# Changing a minibinder against a Gemmatimonas DinB-like protein

The target was a DinB-like domain-containing protein from Gemmatimonas.

Target sequence: MPIIDVPEDKPVRHPEYVYMDYARHLSGRLRRTITGPMWHGPSLREALDGMNAAEAVERPIRSMKTVWEIVLHVTARAERARLRMDGLALEEPSPESDWPRIPIPCTAAAWEYSQAQMANAYRAMAVRVCEVMSSGFLKVVEKQSYNIATMADGVAEHGAYHAGQIVLLRKEIRSRRPRGANVTDLMW

Starting binder sequence: MSDFDGFSPESREFLEELEENADNPEVVAEVLDEVAEYYKNSSDDKEFDKLLDAMFDILKEKLLQ

Predicted structure:
Amino acid sequence: MPIIDVPEDKPVRHPEYVYMDYARHLSGRLRRTITGPMWHGPSLREALDGMNAAEAVERPIRSMKTVWEIVLHVTARAERARLRMDGLALEEPSPESDWPRIPIPCTAAAWEYSQAQMANAYRAMAVRVCEVMSSGFLKVVEKQSYNIATMADGVAEHGAYHAGQIVLLRKEIRSRRPRGANVTDLMW
Amino acid sequence: MSDFDGFSPESREFLEELEENADNPEVVAEVLDEVAEYYKNSSDDKEFDKLLDAMFDILKEKLLQ
Repeated sequence: MPIIDVPEDKPVRHPEYVYMDYARHLSGRLRRTITGPMWHGPSLREALDGMNAAEAVERPIRSMKTVWEIVLHVTARAERARLRMDGLALEEPSPESDWPRIPIPCTAAAWEYSQAQMANAYRAMAVRVCEVMSSGFLKVVEKQSYNIATMADGVAEHGAYHAGQIVLLRKEIRSRRPRGANVTDLMW
Repeated sequence: MSDFDGFSPESREFLEELEENADNPEVVAEVLDEVAEYYKNSSDDKEFDKLLDAMFDILKEKLLQ
């Protein structure tokens, strides 16, 4: 099927312009994974909205991680990906670094800090994508055979995946509440 | 210079510095690092998003020159 002709007197788009448009898209996708709106479901902040530390440490499904553990895991993956954009942290992560332990004691302040660090990790990725937007964001990540664009897209995808898990865990936690629980918590 | 109406005073300063130095990769990197640090632990997602989108616009326009 032929493409609509463009007159010869119109400027031809610079190839790096295409990379900048794509980088802007990926940076926005990373940011929307935190704040929304996302195409199909809640962002990470939306999934976590109104959850407290006591809920975040519950394990309503024995074979699954807690919400707090998932937040730390998502953070660790985003932080590692940010370092890999600079050629750092290329080795396989240990299980302990990939799934950090929740802070003890499990205070409200610690919970808020964990969520802030998650948002910071995604912002750092989005800023780095902006910085390398010329030709650099398509560089293959050393030893991992990734490119920076694939990695940024994967981090956004990974966050969306876990936002879905958080919503399900939240519903399970809230379904176990005594009669009289706040009905607004059930509207997801 | 571009019109930065609607930005906070701090965001305007970041945008002005970036626009003046968009052809200097070291300054671009420094400005972007300062933005990331300024918004560390901030809840102001809207201002951060507006700022970063505007920075993409500035850098994109520089590329076209």

All structures and outcomes were computed rather than measured, with each change judged from the interface of a predicted complex.

Design 1. The predicted effect of Lys40Tyr/Asp57Pro was a large reduction in target engagement relative to the starting binder, which remained the running best. In a binder loop, Tyr40 kept the lysine's contact with target Asn120 and added a hydrogen bond to target Gln117. In binder helix 3, Pro57 still touched target Arg24 but could not replace the aspartate's salt bridge to it. That loss and proline's tendency to disrupt helices may have outweighed the new bond, although the two changes were not separated.

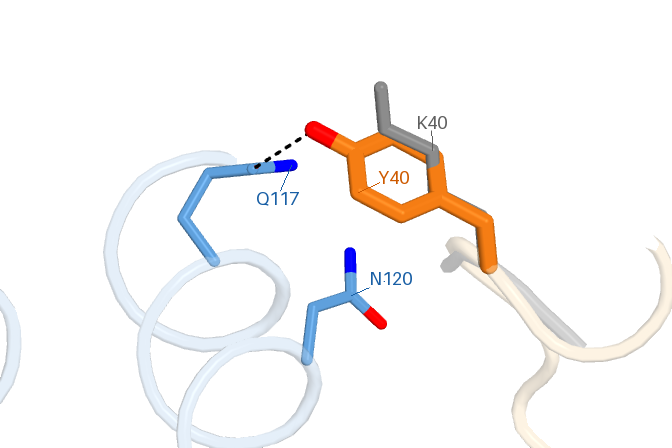
Lys40Tyr is shown beside target Gln117 and Asn120, with the old side chain gray, the new one orange and the target's residues blue. Throughout, dashed lines are the polar contacts of just the one model drawn; the description keeps to bonds found in a majority of the models.

Design 2. When Arg12Gln/Lys40Phe was engineered into the binder, the target was predicted to find it a looser partner. Position 12, in binder helix 1, made no consistent contact with the target before or after. Binder Phe40 lay against target Gln117 as well as Asn120, while elsewhere binder Leu64 reached target Met20 and binder Ala36 parted from target Val127. These contacts did not clearly explain the decline, and neither change was kept.

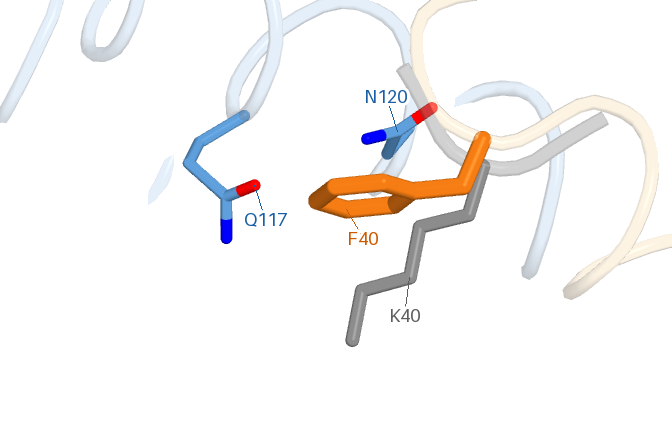
Lys40Phe is shown with target Gln117 and Asn120.

Design 3. Grafting Lys40Phe/Phe56Ala onto the running best greatly loosened its modelled grip on the target. The variant could not be placed reliably, so its contacts were unknown. Phe56, in binder helix 3, had nestled among target Ala23, Arg24, Ser27, Val129, Cys130 and Met133. Alanine would leave most of that space empty, a plausible cause, though the loop change may also have contributed. Both were discarded.

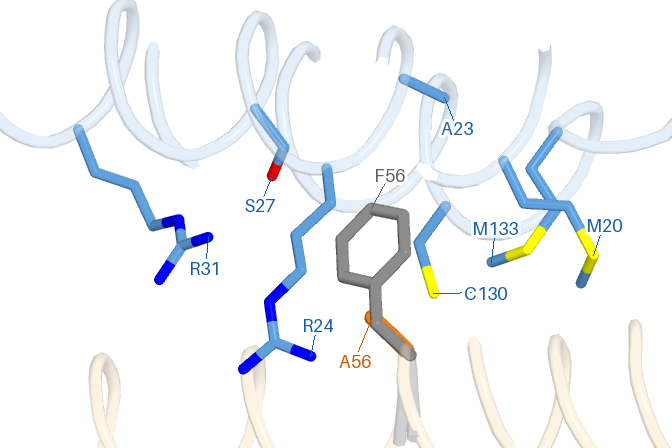
Phe56Ala is laid onto the earlier design's pose, among target residues including Ala23, Arg24, Ser27 and Cys130.

Design 4. The sequence containing Asp49His was predicted to bind the target far more loosely and was set aside. Asp49, in binder helix 3, had held target Arg31 through a salt bridge and a backbone hydrogen bond. With histidine, no dependable arrangement of the complex emerged. Histidine both removes the negative charge and introduces a bulkier ring, and this design alone could not distinguish those effects.

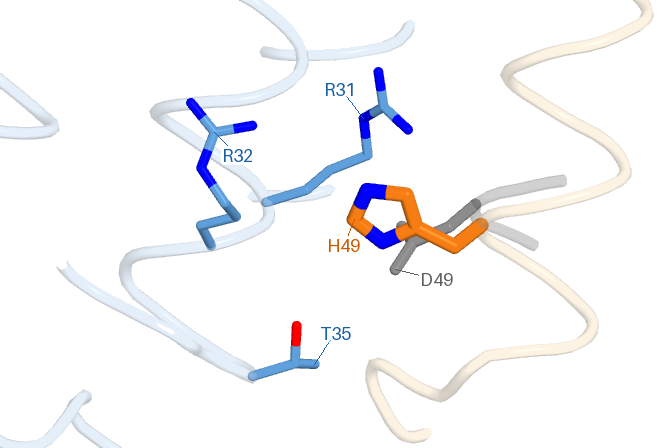
Asp49His is laid onto the earlier design's pose, beside target Arg31, Arg32 and Thr35.

Design 5. The Asp53Tyr/Phe56Glu variant was compared with the running best, and its predicted binding was judged far worse. Its position on the target was uncertain. In binder helix 3, tyrosine removed the charge that had paired Asp53 with target Arg31, while glutamate put a charge where the Phe56 ring had covered a largely nonpolar patch. Either could have been damaging, and neither was retained.

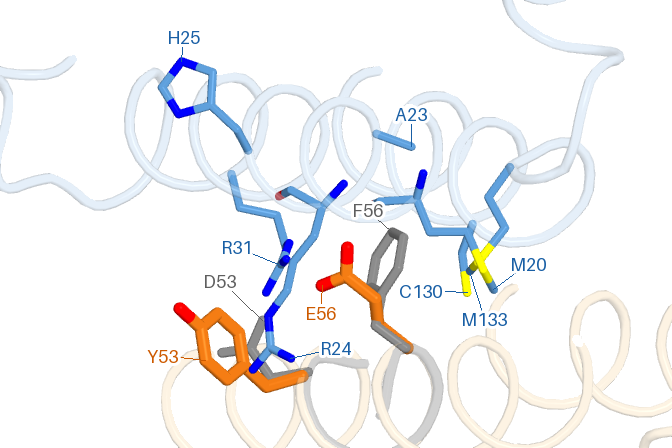
Asp53Tyr/Phe56Glu is overlaid on the earlier design's pose, near target Met20, Arg24, Arg31 and Cys130.

Design 6. The model suggested that Asp53His/Leu59Phe left affinity for the target much lower than before. It gave no trustworthy placement for the binder. Once again binder position 53 lacked the acid that had paired with target Arg31. Leu59, further along binder helix 3, had only grazed target Met20, Cys130 and Met133, and whether a ring could fit there remained unresolved. The starting binder was still the running best.

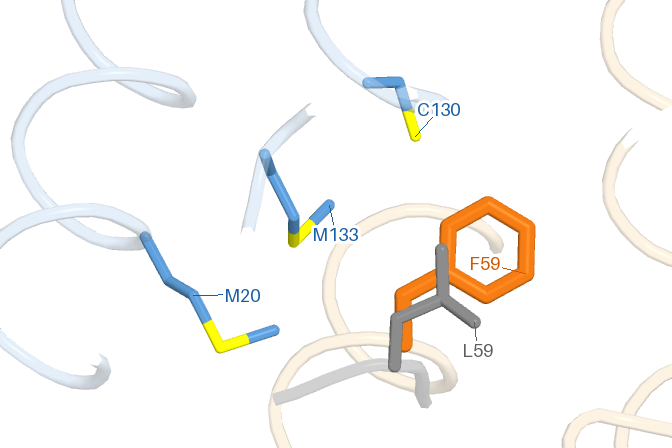
Leu59Phe is overlaid on the earlier design's pose, with target Met20, Cys130 and Met133.

Design 7. The predicted effect of Lys60Leu/Leu64Ala was improved target engagement relative to the running best. Near the end of binder helix 3, Lys60 had rested on target Tyr17 and Met20, forming a hydrogen bond with the former and a salt bridge with target Asp21. Leu60 gave up both polar links but packed against target Tyr17, Met20, Asp21 and Arg24, while the smaller Ala64 preserved the binder's other contact with Tyr17. Elsewhere, binder Leu59 settled onto target Met20, and binder Asp49 gained packing against target Arg31 and a hydrogen bond to target Thr35. Binder Asn41 lost its hydrogen bonds to target Asn120. The target's tyrosine and methionine may suit a nonpolar neighbor, though neither change could be credited alone. This design became the running best.

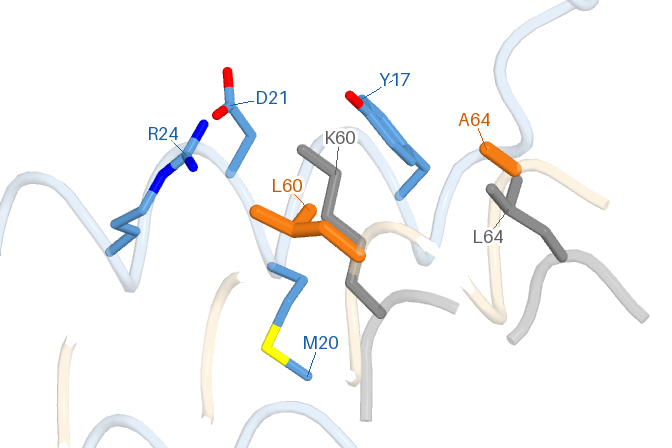
Lys60Leu/Leu64Ala is shown with target Tyr17, Met20, Asp21 and Arg24.

Design 8. With Leu59Ile engineered into it, the binder was predicted to be about as tight a partner as before. Isoleucine leaned on target Met20 just as leucine had, suggesting that this contact tolerated either shape of medium-sized aliphatic side chain. The running best kept Leu59.

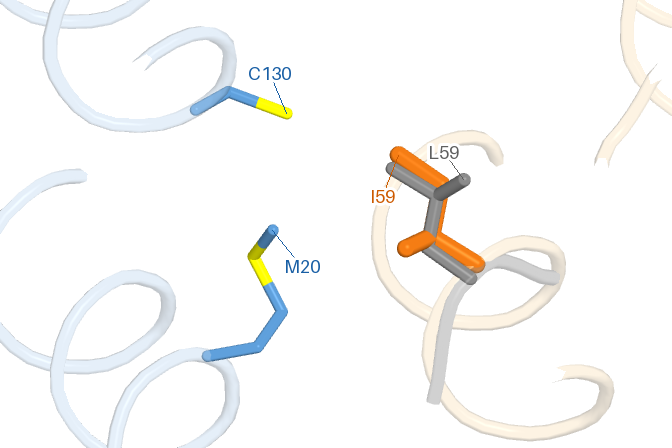
Leu59Ile is shown beside target Met20 and Cys130.

Design 9. Grafting Asp49Asn onto the running best improved its modelled grip on the target. Binder Asn49 lost the salt bridge to target Arg31 but kept the packing and backbone hydrogen bond there, along with the hydrogen bond to target Thr35. A negative charge was evidently dispensable, so histidine had more likely failed through its size or geometry. No new contact explained why the amide outperformed the acid. Asn49 was carried forward.

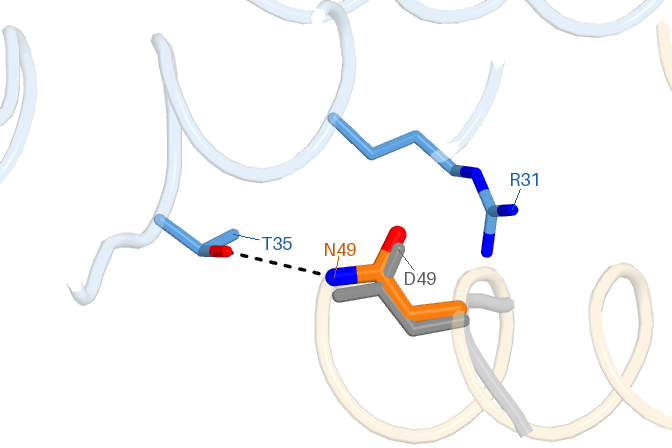
Asp49Asn is shown with target Arg31 and Thr35.

Design 10. The sequence containing Asp53Leu was computed to bind the target much more loosely. Leucine could not reproduce the salt bridge from binder Asp53 to target Arg31, and the prediction no longer settled on a credible complex. Because this change stood alone, it implicated position 53 directly and suggested that losing the aspartate had also hurt designs 5 and 6. Asp53 stayed.

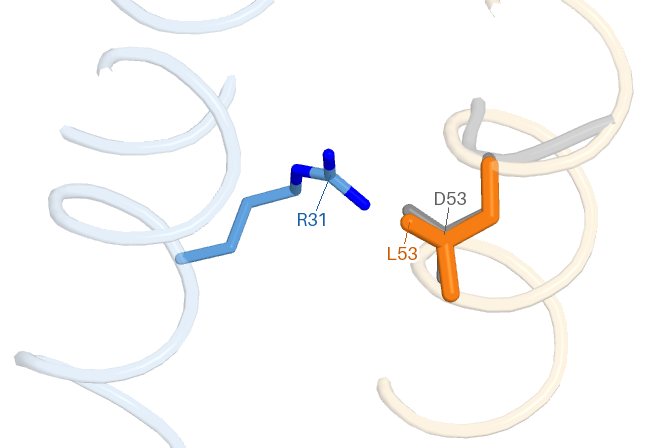
Asp53Leu is laid onto the earlier design's pose, next to target Arg31.

Design 11. The Ala29Val/Leu52Met variant was assessed against the running best, and its predicted binding was judged better. In binder helix 2, Ala29 had scarcely reached target Glu131, whereas the larger valine packed against it. In binder helix 3, Met52 kept the leucine's contacts with target Arg31 and Val127 but not Ala126. Binder Leu32 also lost touch with target Val127. Valine may have filled a gap, or flexible methionine may have fitted more comfortably, but their contributions were not isolated. Both entered the running best.

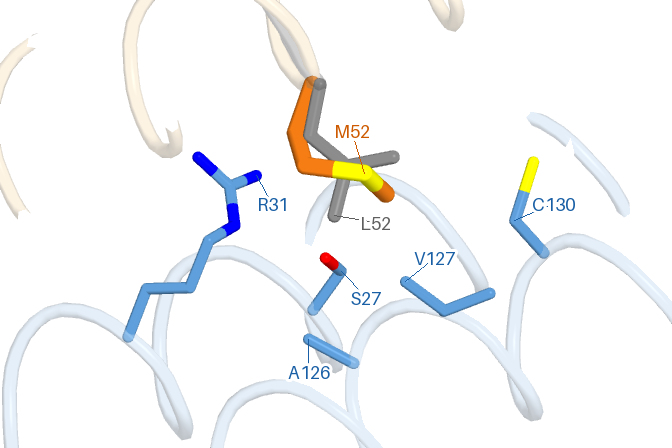
Leu52Met is shown among target Ser27, Arg31, Ala126, Val127 and Cys130.

Design 12. The model suggested that Lys40Arg left affinity for the target about where it was. Both long, positively charged side chains lay against target Asn120, and arginine found no additional partner from the binder's loop. Lys40 was retained.

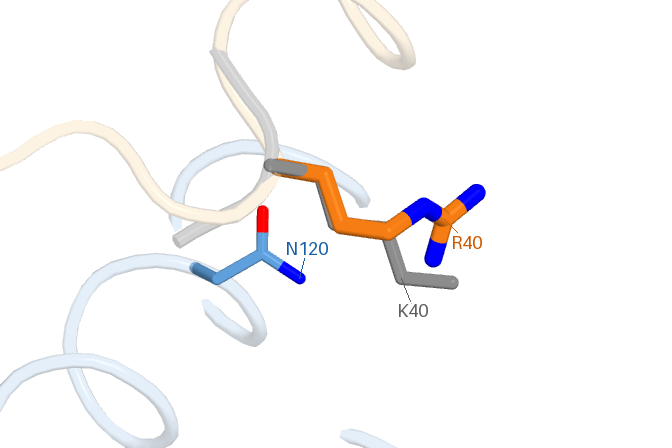
Lys40Arg is shown next to target Asn120.

Design 13. The predicted effect of Phe56Tyr was sharply reduced target engagement relative to the running best. Binder Phe56 had been surrounded by target Met20, Ala23, Arg24, Ser27 and Cys130, but Tyr56 made no lasting contact. The binder shifted, its Asp33 losing a backbone hydrogen bond to target Glu131 and its Leu60 leaving target Asp21 and Arg24. Tyrosine adds only a hydroxyl group, so the pocket probably lacked either room or a hydrogen-bonding partner for it. The change was dropped.

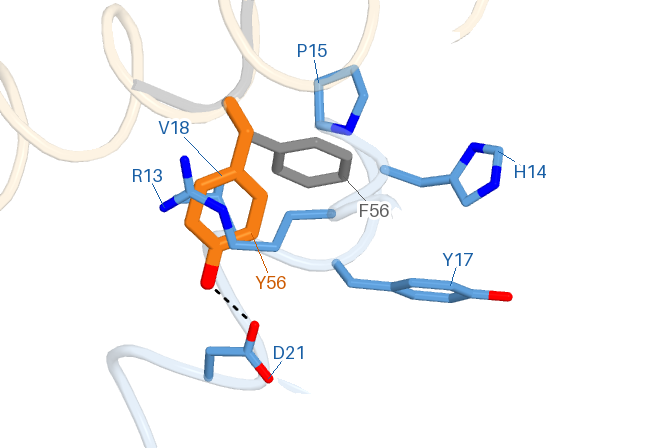
Phe56Tyr is shown with the old binder laid onto the new pose, near target His14, Tyr17, Val18 and Asp21.

Design 14. When Asn41Gly/Leu59Arg was built into the binder, the target was expected to find it a looser partner. Binder loop position 41 only skimmed the target with either residue. Binder Arg59 maintained the contact with target Met20 and added a salt bridge to target Glu16, so the contacts did not account for the result. Glycine may have made the loop too flexible, or arginine may have suited its surroundings less well than leucine or isoleucine. Neither change was adopted.

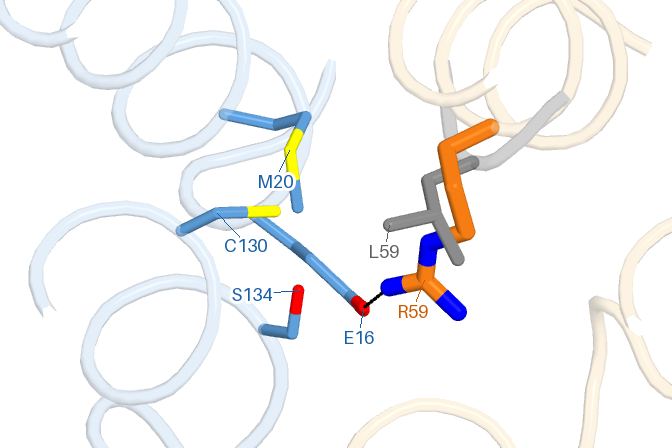
Leu59Arg is shown with target Glu16, Met20, Cys130 and Ser134.

Design 15. Grafting Ser43Met onto the running best severely loosened its predicted grip on the target. Ser43, in the binder's loop, had just brushed target Arg45, and methionine found no stable partner. The binder moved, separating its Leu59, Leu60 and Ala64 from target Met20, Arg24 and Tyr17, respectively. Serine's faint contact could not explain so large an effect, but a small polar residue may have helped shape the loop leading into helix 3. Ser43 was kept.

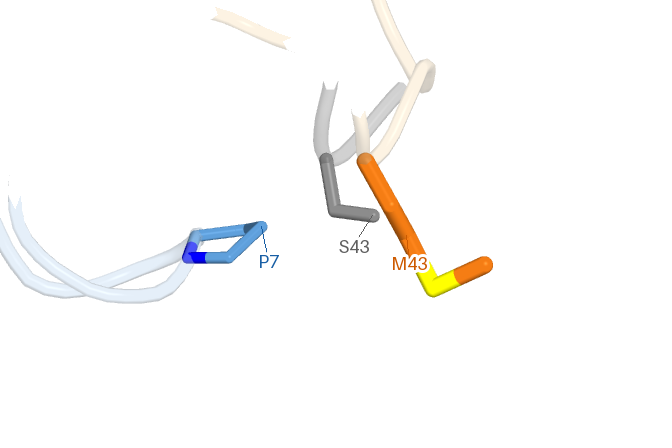
Ser43Met is shown with the old binder laid onto the new pose, alongside target Pro7.

Design 16. The sequence containing Ala36Leu/Lys40Arg was predicted to bind far more loosely and was not pursued. In binder helix 2, Leu36 touched target Val127 as alanine had, but binder Arg40 hardly reached target Asn120 and Arg123, and binder Asp33 lost its backbone hydrogen bond to target Glu131. Since Lys40Arg alone had made little difference, the likely cause was Leu36, whose bulk may have wedged helix 2 away from the target.

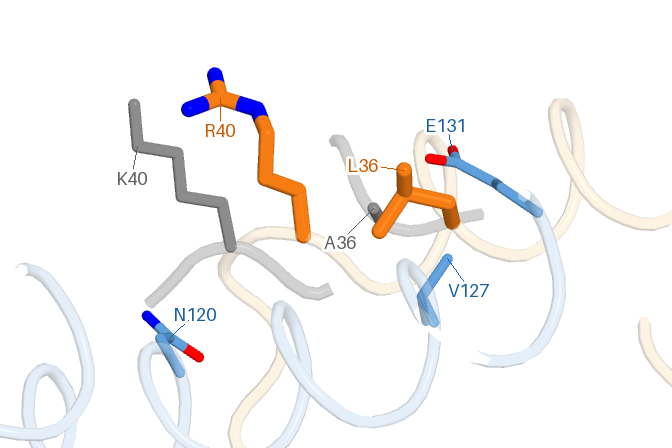
Ala36Leu/Lys40Arg is shown with target Asn120, Val127 and Glu131.

Design 17. The Asp53Gln/Phe56Asp variant was weighed against the running best, and its computed binding was judged far worse. No convincing complex was obtained. Neutral glutamine could not form the salt bridge to target Arg31, and aspartate offered a short, charged side chain to the pocket around target Ala23 and Cys130. Their shares of the loss were unknown, but single changes had shown both binder positions to be sensitive. The running best was unchanged.

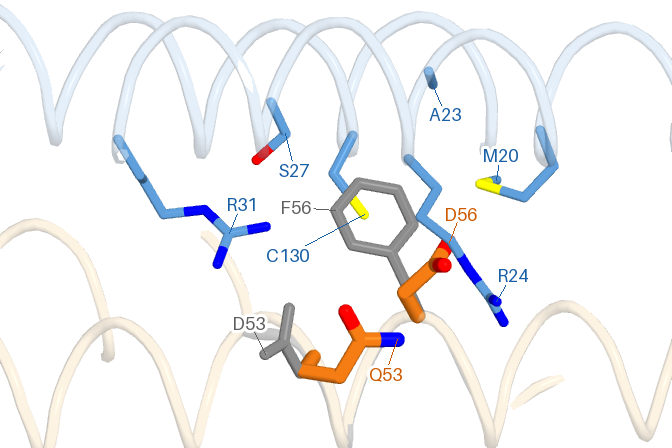
Asp53Gln/Phe56Asp is overlaid on the earlier design's pose, among target Ala23, Arg24, Ser27, Arg31 and Cys130.

The best overall was design 11, which carried Ala29Val/Asp49Asn/Leu52Met/Lys60Leu/Leu64Ala. Its interface was modelled with confidence, and its predicted binding was far better than that of the starting binder.

Final binder sequence: MSDFDGFSPESREFLEELEENADNPEVVVEVLDEVAEYYKNSSDDKEFNKLMDAMFDILLEKLAQ

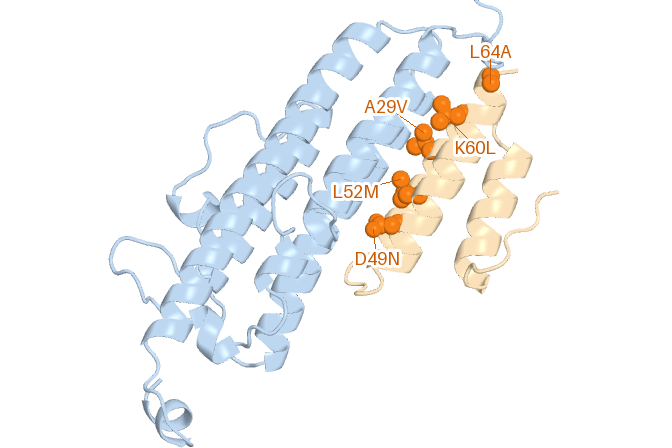
The whole final complex is shown with the target pale blue, the binder pale orange and the side chains that differ from the start as orange spheres.

Against this target, the predictions favored an interface carried mainly by binder helix 3. Their clearest preferences were phenylalanine at binder position 56, in the pocket lined by target Met20, Ala23, Arg24, Ser27 and Cys130, and aspartate at 53, paired with target Arg31. Binder position 49 suited a compact polar residue able to bond with target Thr35, preferably asparagine. Around target Tyr17 and Met20, the predictions favored aliphatic binder residues: leucine or isoleucine at 59, and Leu60 together with Ala64. Binder Val29 and Met52 were likewise favored as a pair. Salt bridges from binder Asp45 to target Arg45 and Arg123, and from binder Asp57 to target Arg24, persisted in the final design, as did packing by binder Phe48 and Leu63, though none was tested alone.

The predictions disfavored replacing binder Asp53 or Phe56, even with tyrosine for the latter, and placing histidine at 49, methionine at 43 or, most likely, leucine at 36. Proline at 57, aromatic residues at 40, glycine at 41 and arginine at 59 appeared only in unfavorable pairs, so the case against each was less certain. Overall, the predictions favored close nonpolar packing around a few well-placed polar links, and an added hydrogen bond or salt bridge did not guarantee a better design.